Mutations at the interface of a nanobody designed against a NUDIX hydrolase

The starting design was a 115-residue nanobody, modelled with all three of its binding loops (CDRs) and part of its framework against a NUDIX hydrolase from a Candidatus Aenigmatarchaeota archaeon.

Target sequence: MLKRFELHSTVAIVAKHKGKYLLVKRANKPFKGYWAVPGGHIDPGESAYEAAVREAKEEVGNGLQLEKRPAFSFVHDVYIAHRHHCLVFMAKVKDRGKIRAGSDAARLGFFTINQMRRMNLTDYTLLIINKLLENKL

Starting nanobody: QVQLQESGGGLVQPGGSLRLSCAASGSIADFQYMGWYRQPPGKQREWVATINRNGDTNYADSVKGRFAISRDNAKNTVYLQMNDLKPEDTAVYYCNALDLRSHSWGQGTQVTVSS

Structure prediction before any mutation:
């Protein structure tokens, strides 16, 4: 019997502000205590954009304005038994005062690339930032 | 970009052991993740093991307790000790390294577990 390939669709949000990237510190496993771009799975019946808006609101509040189309997408292996197709949305900081950690994130912050080099980042966040830097976005 | 070269693959009987090495052309100390993936014949590549720069390890359930990943930053090398090998462990094994500015794969080394 052949194993079935499972592809999960996810979104990620990249908010750059004054040369810094918005990251959240994960509160739950896997990767508890690691820093990540905000994001999550696309729920049934959602568009990718709707999922990105929902995940941003849930994790970092109402201070972001997301681009309507993803900047890129990619497929990556994670250490679980299936692949993720991640659509990456760029965002602007519209109202910094409304950016705050949601109830299931330990905290959030804005970090330079140099600061991120010294942080424990999730693998998908490293892949996203690596791709942005490679593409000069 | 760092270059990765795997070695240590070969033919081994069930229950046997092999140690894979992944030599890097440069420093591995700052890579957030290094790891091993494998592609069994006719199947898609699957994750095997990861070690982060803090030394934290994670394993696929299928190899947990039998395989051990480690690294030696002074030698710029990552290892995969594979014990109690089974026919289903037959695959090409790939080394992988990831940080903010680099994402590298090795060329692979064949491991064959057969009577």
């Amino acid at each position: 019997m052949l194993k079935r390939f499972e592809l999960h669709s996810t979104v990620a949000i990249v908010a750059k502000h004054k040369g810094k990237y918005l990251l959240v510190k994960r509160a739950n496993k896997p990767f508890k205590g690691y820093w990540a771009v905000p994001g999550g799975h696309i729920d049934p019946g959602e568009s990718a954009y709707e999922a990105a808006v929902r995940e941003a609101k849930e994790e970092v509040g109402n201070g972001l304005q997301l681009e309507k189309r993803p900047a890129f997408s990619f497929v990556h292996d994670v250490y679980i038994a299936h692949r993720h197709h991640c659509l990456v949305f760029m965002a602007k900081v519209k109202d910094r005062g409304k950016i705050r950690a949601g109830s299931d994130a330990a905290r959030l912050g804005f970090f330079t690339i140099n600061q991120m080099r010294r942080m424990n980042l999730t693998d998908y966040t490293l892949l996203i930032i690596n791709k942005l830097l490679e593409n000069k976005l | 970009q760092v270059q990765l070269q795997e070695s240590g693959g070969g033919l081994v009987q069930p229950g046997g052991s092999l140690r894979l090495s992944c030599a890097a052309s440069g420093s591995i100390a700052d890579f957030q993740y290094m790891g091993w993936y494998r592609q069994p014949p006719g199947k898609q590549r699957e994750w095997v093991a990861t070690i982060n720069r803090n030394g934290d390890t994670n394993y696929a359930d299928s190899v947990k307790g039998r395989f051990a990943i480690s690294r030696d930053n002074a030698k710029n090398t990552v290892y995969l000790q594979m014990n109690d090998l089974k026919p289903e462990d037959t695959a090409v094994y790939y080394c992988n390294a990831l940080d903010l500015r680099s994402h590298s794969w090795g060329q692979g080394t064949q491991v064959t577990v057969s009577s």

Numbering ran sequentially along each chain, without an antibody scheme. In CDR1, Gln32 and Tyr33 hydrogen-bonded to the backbone of a target loop around Leu121. In CDR2, Asn52, Arg53 and Asn54 made polar contacts nearby. In CDR3, Leu98 and Leu100 lay against a helical patch around target Leu126, while framework Tyr37 and Arg45 met target Asp77.

All structures and outcomes were computed, and none was measured experimentally. Each candidate was compared with its parent, the best design up to that point.

1. Tyr33Pro replaced a residue that bonded to the backbone of target Leu121 and lay against Thr122, Asp123 and Leu126. Under this mutation, predicted binding was essentially unaffected, and the parent was kept. Proline retained only the Leu126 contact, while binder Gln44 gained a hydrogen bond to target Arg83. The aromatic ring appeared dispensable.

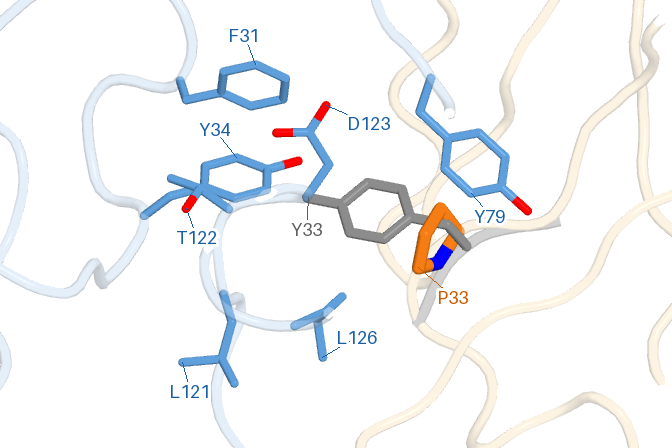
Tyr33Pro near target Leu121, Asp123 and Leu126, with the old side chain gray, the new one orange and target residues blue. Dashes in these pictures mark polar contacts in a single prediction; only those that persist from model to model count as bonds in the text.

2. Ser102Leu changed a CDR3 residue that only grazed target Asn130. Predicted binding stayed level, and the parent remained. Leucine made similarly marginal contact, so its added hydrophobic surface probably found nothing to cover.

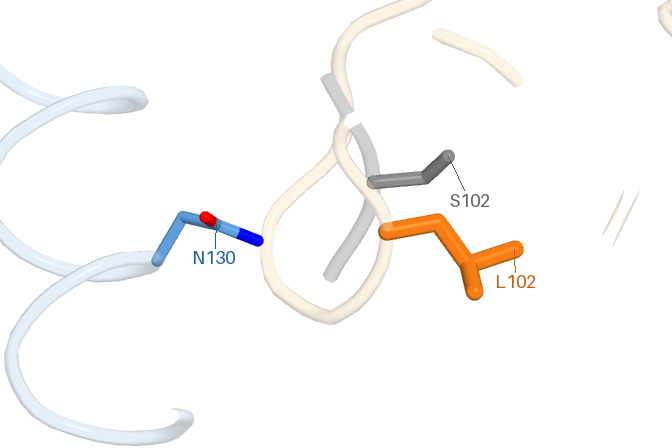
Ser102Leu beside target Asn130.

3. Leu98Lys altered a side chain resting on target Leu126 and Leu127. The variant was predicted to bind less well and was set aside. Lysine kept Leu126 but lost Leu127, and binder Gln32 lost its bond to target Leu121. A charged group probably suited this nonpolar surface poorly.

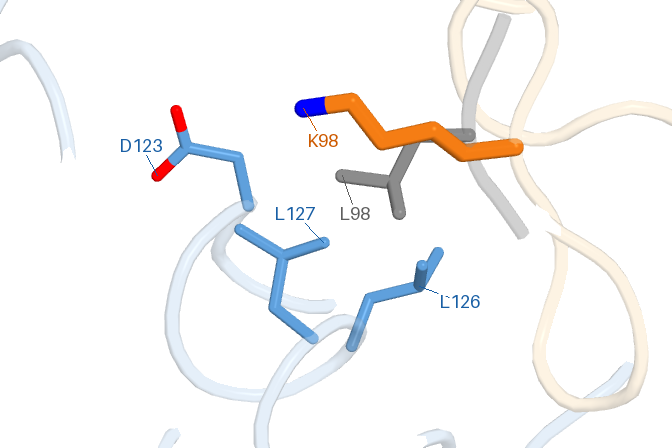
Leu98Lys with target Asp123, Leu126 and Leu127.

4. Arg53His, Leu98Tyr and Leu100Pro were combined. Arg53 had bonded to the backbone of target Arg117 and Met119, while the leucines covered the helical patch, including target Met116, Leu126 and Ile129. For predicted binding, the combination was severely detrimental and was dropped. No reliable pose emerged. Proline restricts a loop's backbone and tyrosine adds bulk, but no single mutation could be blamed.

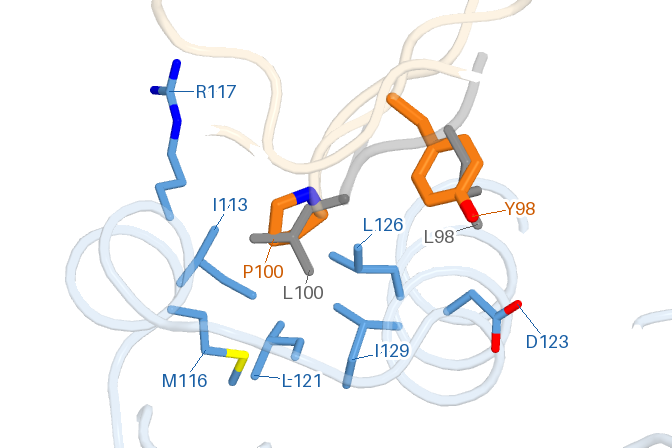
Leu100Pro and Leu98Tyr near target Met116, Leu126 and Ile129.

5. Gln32Glu, Tyr33Lys and Leu100Ile changed both CDR1 residues that bonded to the backbone of target Leu121, along with a leucine on the helical patch. Much weaker binding was computed, and the parent stood. The nanobody could not be placed with confidence. New charges or altered side-chain branching might have been responsible.

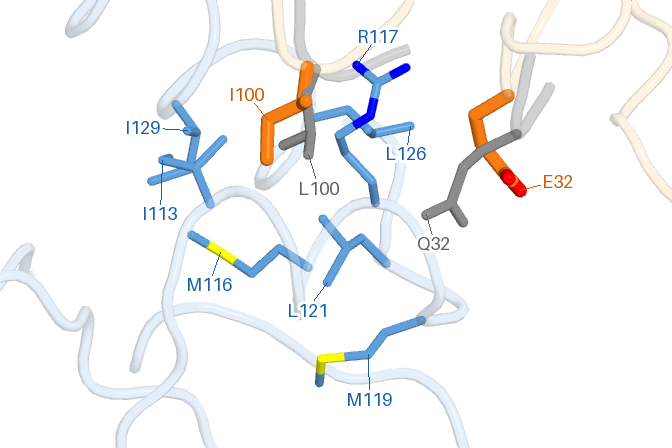
Leu100Ile and Gln32Glu near target Met116, Met119, Leu121 and Leu126.

6. Tyr33Arg, Leu100Phe and Arg101Val replaced two residues touching target Leu126 and an arginine close to the like-charged target Arg117. With these mutations, predicted binding was far worse, and none was retained. No dependable arrangement was found. Any relief of charge repulsion was apparently outweighed.

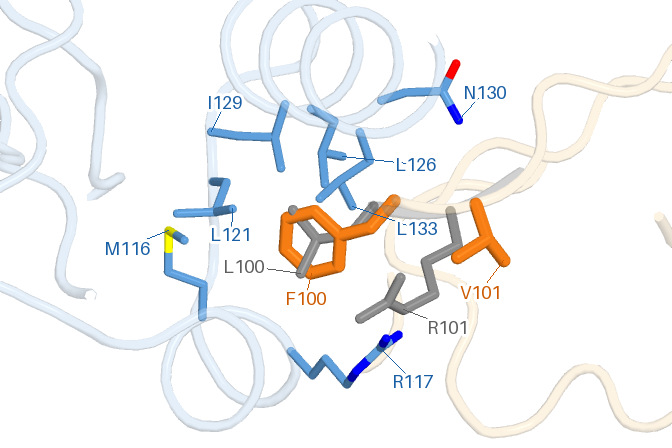
Leu100Phe and Arg101Val near target Arg117, Leu126 and Asn130.

7. Gln32Asn, Tyr33Asn and Met34Leu changed consecutive CDR1 residues. The first two had bonded to the target loop and touched Leu126, whereas Met34 had no steady target contact. Predicted binding rose, and this candidate became the parent. Asn32 bonded to the backbone of target Arg117 and Met119, and Asn33 kept the Leu121 bond while adding one to target Asp123. Binder Tyr37, Trp47 and Asn52 gained contacts with target Asp123, Phe31 and Asn120, respectively, although some others lapsed. Shorter side chains may have allowed closer seating, but the individual contributions were not separated.

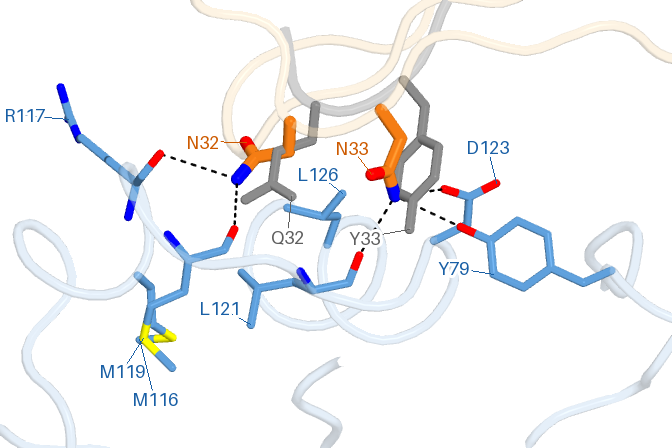
Tyr33Asn and Gln32Asn with target Arg117, Met119, Leu121 and Asp123.

8. Asn54Lys replaced a residue that now only brushed target Asn120. This variant was expected to bind more weakly and was discarded. Lysine remained peripheral, yet binder Asn33 lost its bonds to target Leu121 and Asp123, and binder Tyr37 its bond to Asp123. The local contacts did not explain these distant losses.

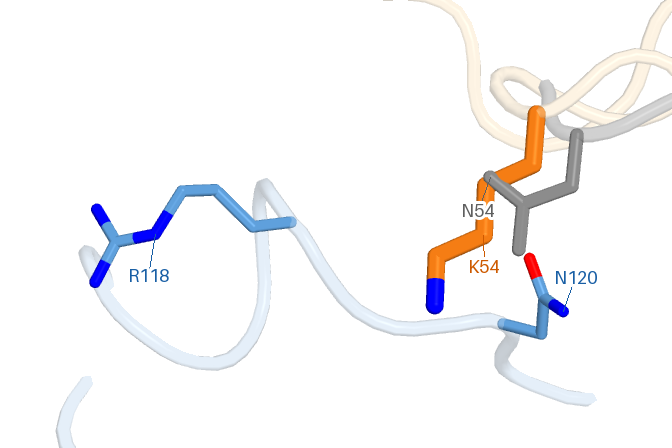
Asn54Lys beside target Arg118 and Asn120.

9. Ser102Asp introduced a negative charge where serine skimmed target Asn130. As far as modelled binding went, it was detrimental, and serine was kept. Aspartate hardly engaged the target either, but binder Asn32, Asn33 and Tyr37 lost hydrogen bonds. Since leucine had been tolerated here in the earlier parent, charge was a likelier cause than size.

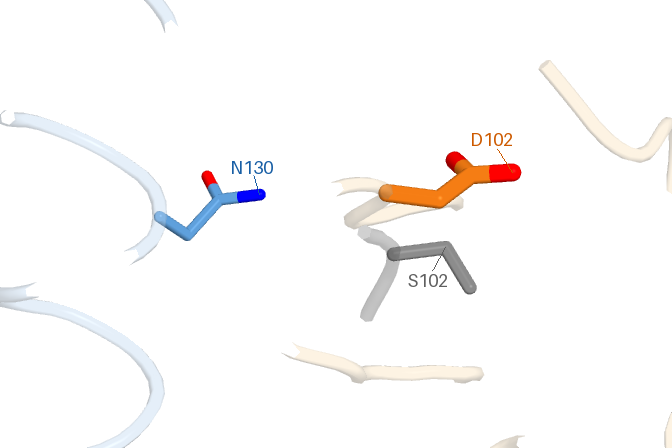
Ser102Asp beside target Asn130.

10. Asn32Asp, Leu100Val and Ser102Gly altered, respectively, a partner of the target backbone, a contact with the helical patch and a marginal neighbour of target Asn130. The computation gave far weaker binding, leaving the parent in place. No pose was trustworthy. Aspartate lacks asparagine's hydrogen-bond donor, valine has less reach and glycine loosens a loop, and any of these could have contributed.

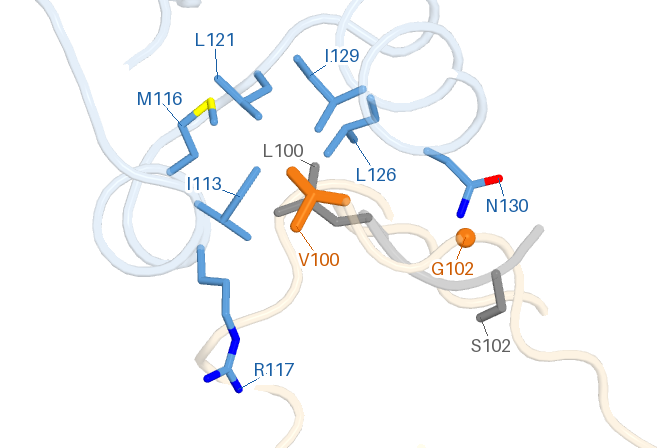
Leu100Val and Ser102Gly near target Met116, Leu126, Ile129 and Asn130.

11. Asn52Leu removed a CDR2 amide that hydrogen-bonded to target Tyr34 and Asn120. Under this mutation, predicted binding was much worse, and the candidate was rejected. Leucine still lay against Tyr34 but made neither bond, and binder Asn33 and Tyr37 lost theirs to target Asp123. The site seemed to require a polar group.

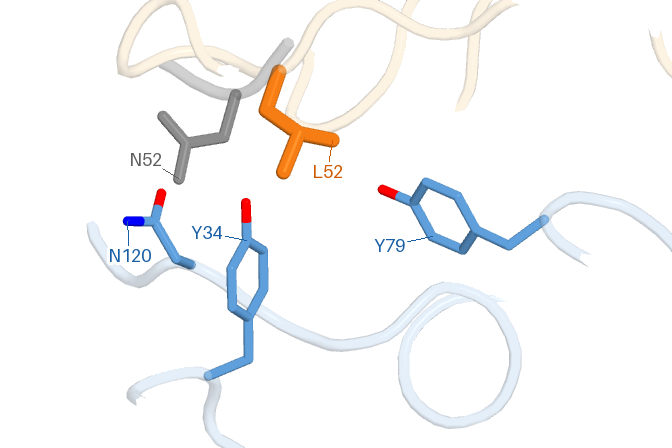
Asn52Leu with target Tyr34, Tyr79 and Asn120.

12. Leu100Lys changed a residue nestled among target Met116, Arg117, Leu126 and Ile129, with its backbone bonded to Asn130. Predicted binding fell sharply, and leucine was retained. The variant had no credible pose. A positive charge in a largely hydrophobic site, next to target Arg117, was the probable cause.

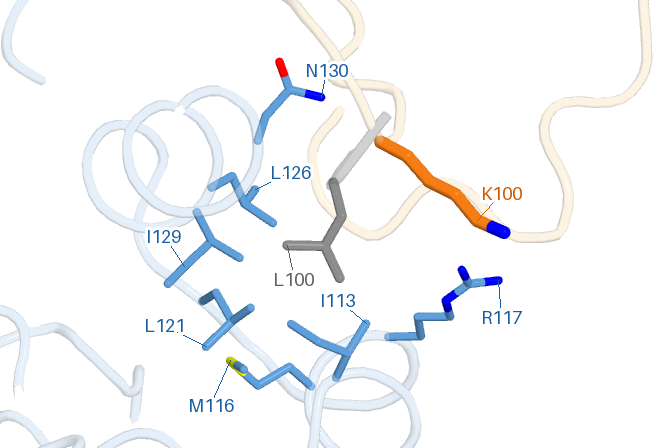
Leu100Lys laid onto the parent's pose, near target Met116, Arg117, Leu126 and Ile129.

13. Asn33Ser shortened a residue that bonded to target Leu121 and Asp123 and touched Leu126. The variant was predicted to bind about equally well, so the parent stayed. Serine kept only the Asp123 bond, and binder Tyr37 lost its own. As with proline earlier, the bond to the Leu121 backbone seemed inessential.

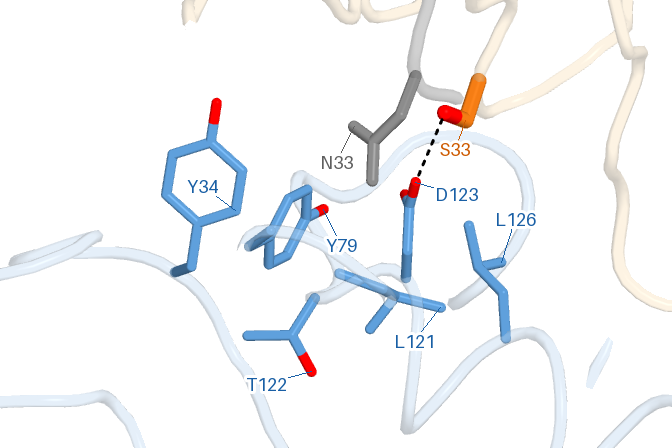
Asn33Ser near target Leu121, Asp123 and Leu126.

14. Asp99Ser replaced a CDR3 residue in faint contact with target Leu126. In terms of predicted binding it was beneficial, and it was carried forward. Serine only grazed target Leu126 and Asn130, while framework Glu46 gained contact with target Ala81. These contacts explained little, although removing a charge beside the hydrophobic patch may have eased its burial.

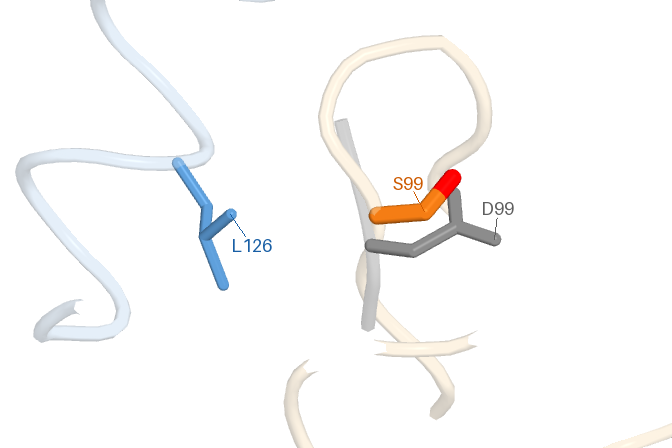
Asp99Ser beside target Leu126.

15. Asp56Glu lengthened a CDR2 side chain at the fringe of target Tyr34 and Asn120. Computed binding was practically unaltered, and the mutation was not adopted. Glutamate stayed at the fringe with the same charge, which probably accounted for the result, though binder Arg45 gained packing against target Asp77.

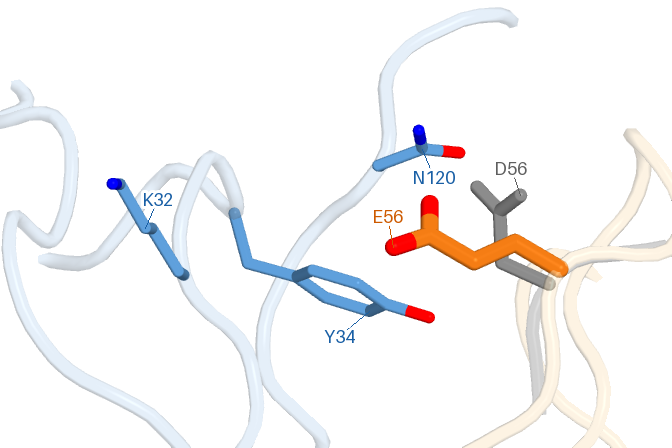
Asp56Glu with target Lys32, Tyr34 and Asn120.

16. Asn52Ser replaced the amide bonded to target Tyr34 and Asn120 with a hydroxyl. Under this mutation, predicted binding was better, and the candidate became the parent. Serine kept the Asn120 bond and still lay against Tyr34, which now bonded to binder Asp56. Binder Arg53 gained a bond to the backbone of target Arg117, and binder Arg101 reached target Leu133. Unlike leucine, serine preserved polarity, and its smaller size plausibly let its neighbours approach.

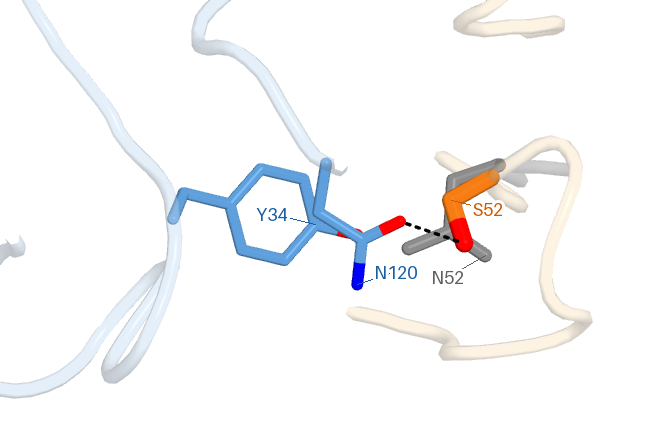
Asn52Ser with target Tyr34 and Asn120.

17. Asn33Leu, Arg53Ser and Leu100Phe were combined. Asn33 had bonded to target Leu121 and Asp123, Arg53 had engaged target Arg117 and Arg118, and Leu100 had occupied the helical patch. The variant was modelled as a poorer binder and was not kept. Leu33 touched the target without hydrogen bonding, Ser53 made no steady contact, and binder Asn32 lost its bonds to the target backbone. Phe100 still covered much of the patch. The lost polar contacts offered a likely explanation, though not one traceable to a single mutation.

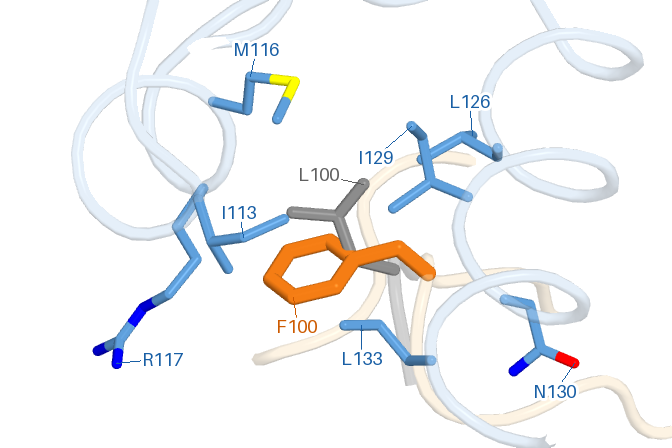
Leu100Phe among target Ile113, Arg117, Leu126, Ile129 and Asn130.

18. Arg101Thr changed a residue that lay against target Leu133 and bonded through its backbone to target Asn130. Predicted binding held steady, and the parent was retained. Threonine preserved the backbone bond but lost Leu133, suggesting that the long side chain contributed little overall.

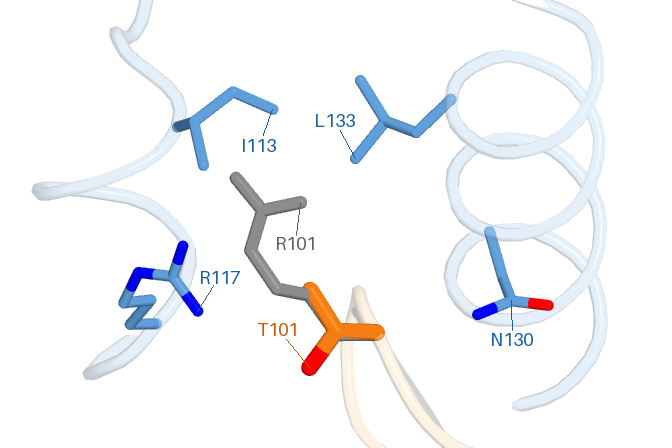
Arg101Thr near target Arg117, Asn130 and Leu133.

The best design was candidate 16, carrying Gln32Asn, Tyr33Asn, Met34Leu, Asn52Ser and Asp99Ser. It was predicted to bind far better than the starting nanobody, with a confidently modelled interface.

Final nanobody: QVQLQESGGGLVQPGGSLRLSCAASGSIADFNNLGWYRQPPGKQREWVATISRNGDTNYADSVKGRFAISRDNAKNTVYLQMNDLKPEDTAVYYCNALSLRSHSWGQGTQVTVSS

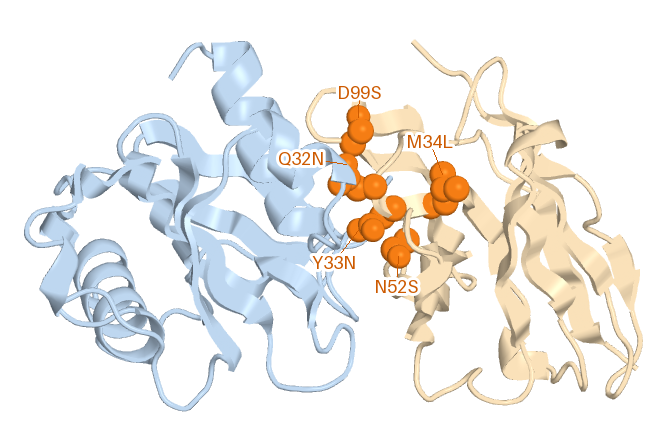
The final complex, with the target pale blue, the binder pale orange and side chains that differ from the start as orange spheres.

The predictions favored a hydrophobic CDR3 anchor beside compact polar residues. Binder Leu100 sat among target Ile113, Met116, Arg117, Leu126 and Ile129, with Leu98 also covering Leu126. Binder position 52 did best with a small polar side chain bonded to target Asn120. Asparagines at binder positions 32 and 33 engaged the target backbone and Asp123, although they arrived as part of a group and position 33 also accepted serine. Framework Tyr37, Arg45 and Trp47 extended the interface to target Asp123, Asp77 and Phe31, but were never varied.

The predictions disfavored lysine at binder positions 54, 98 and 100, aspartate at 99 and 102, and leucine at 52. Every candidate that replaced Leu100 fared worse, although only lysine was tested alone. Overall, they favored keeping the leucine anchor, avoiding acidic residues around it, and meeting the target's polar loop with short, neutral side chains able to form hydrogen bonds.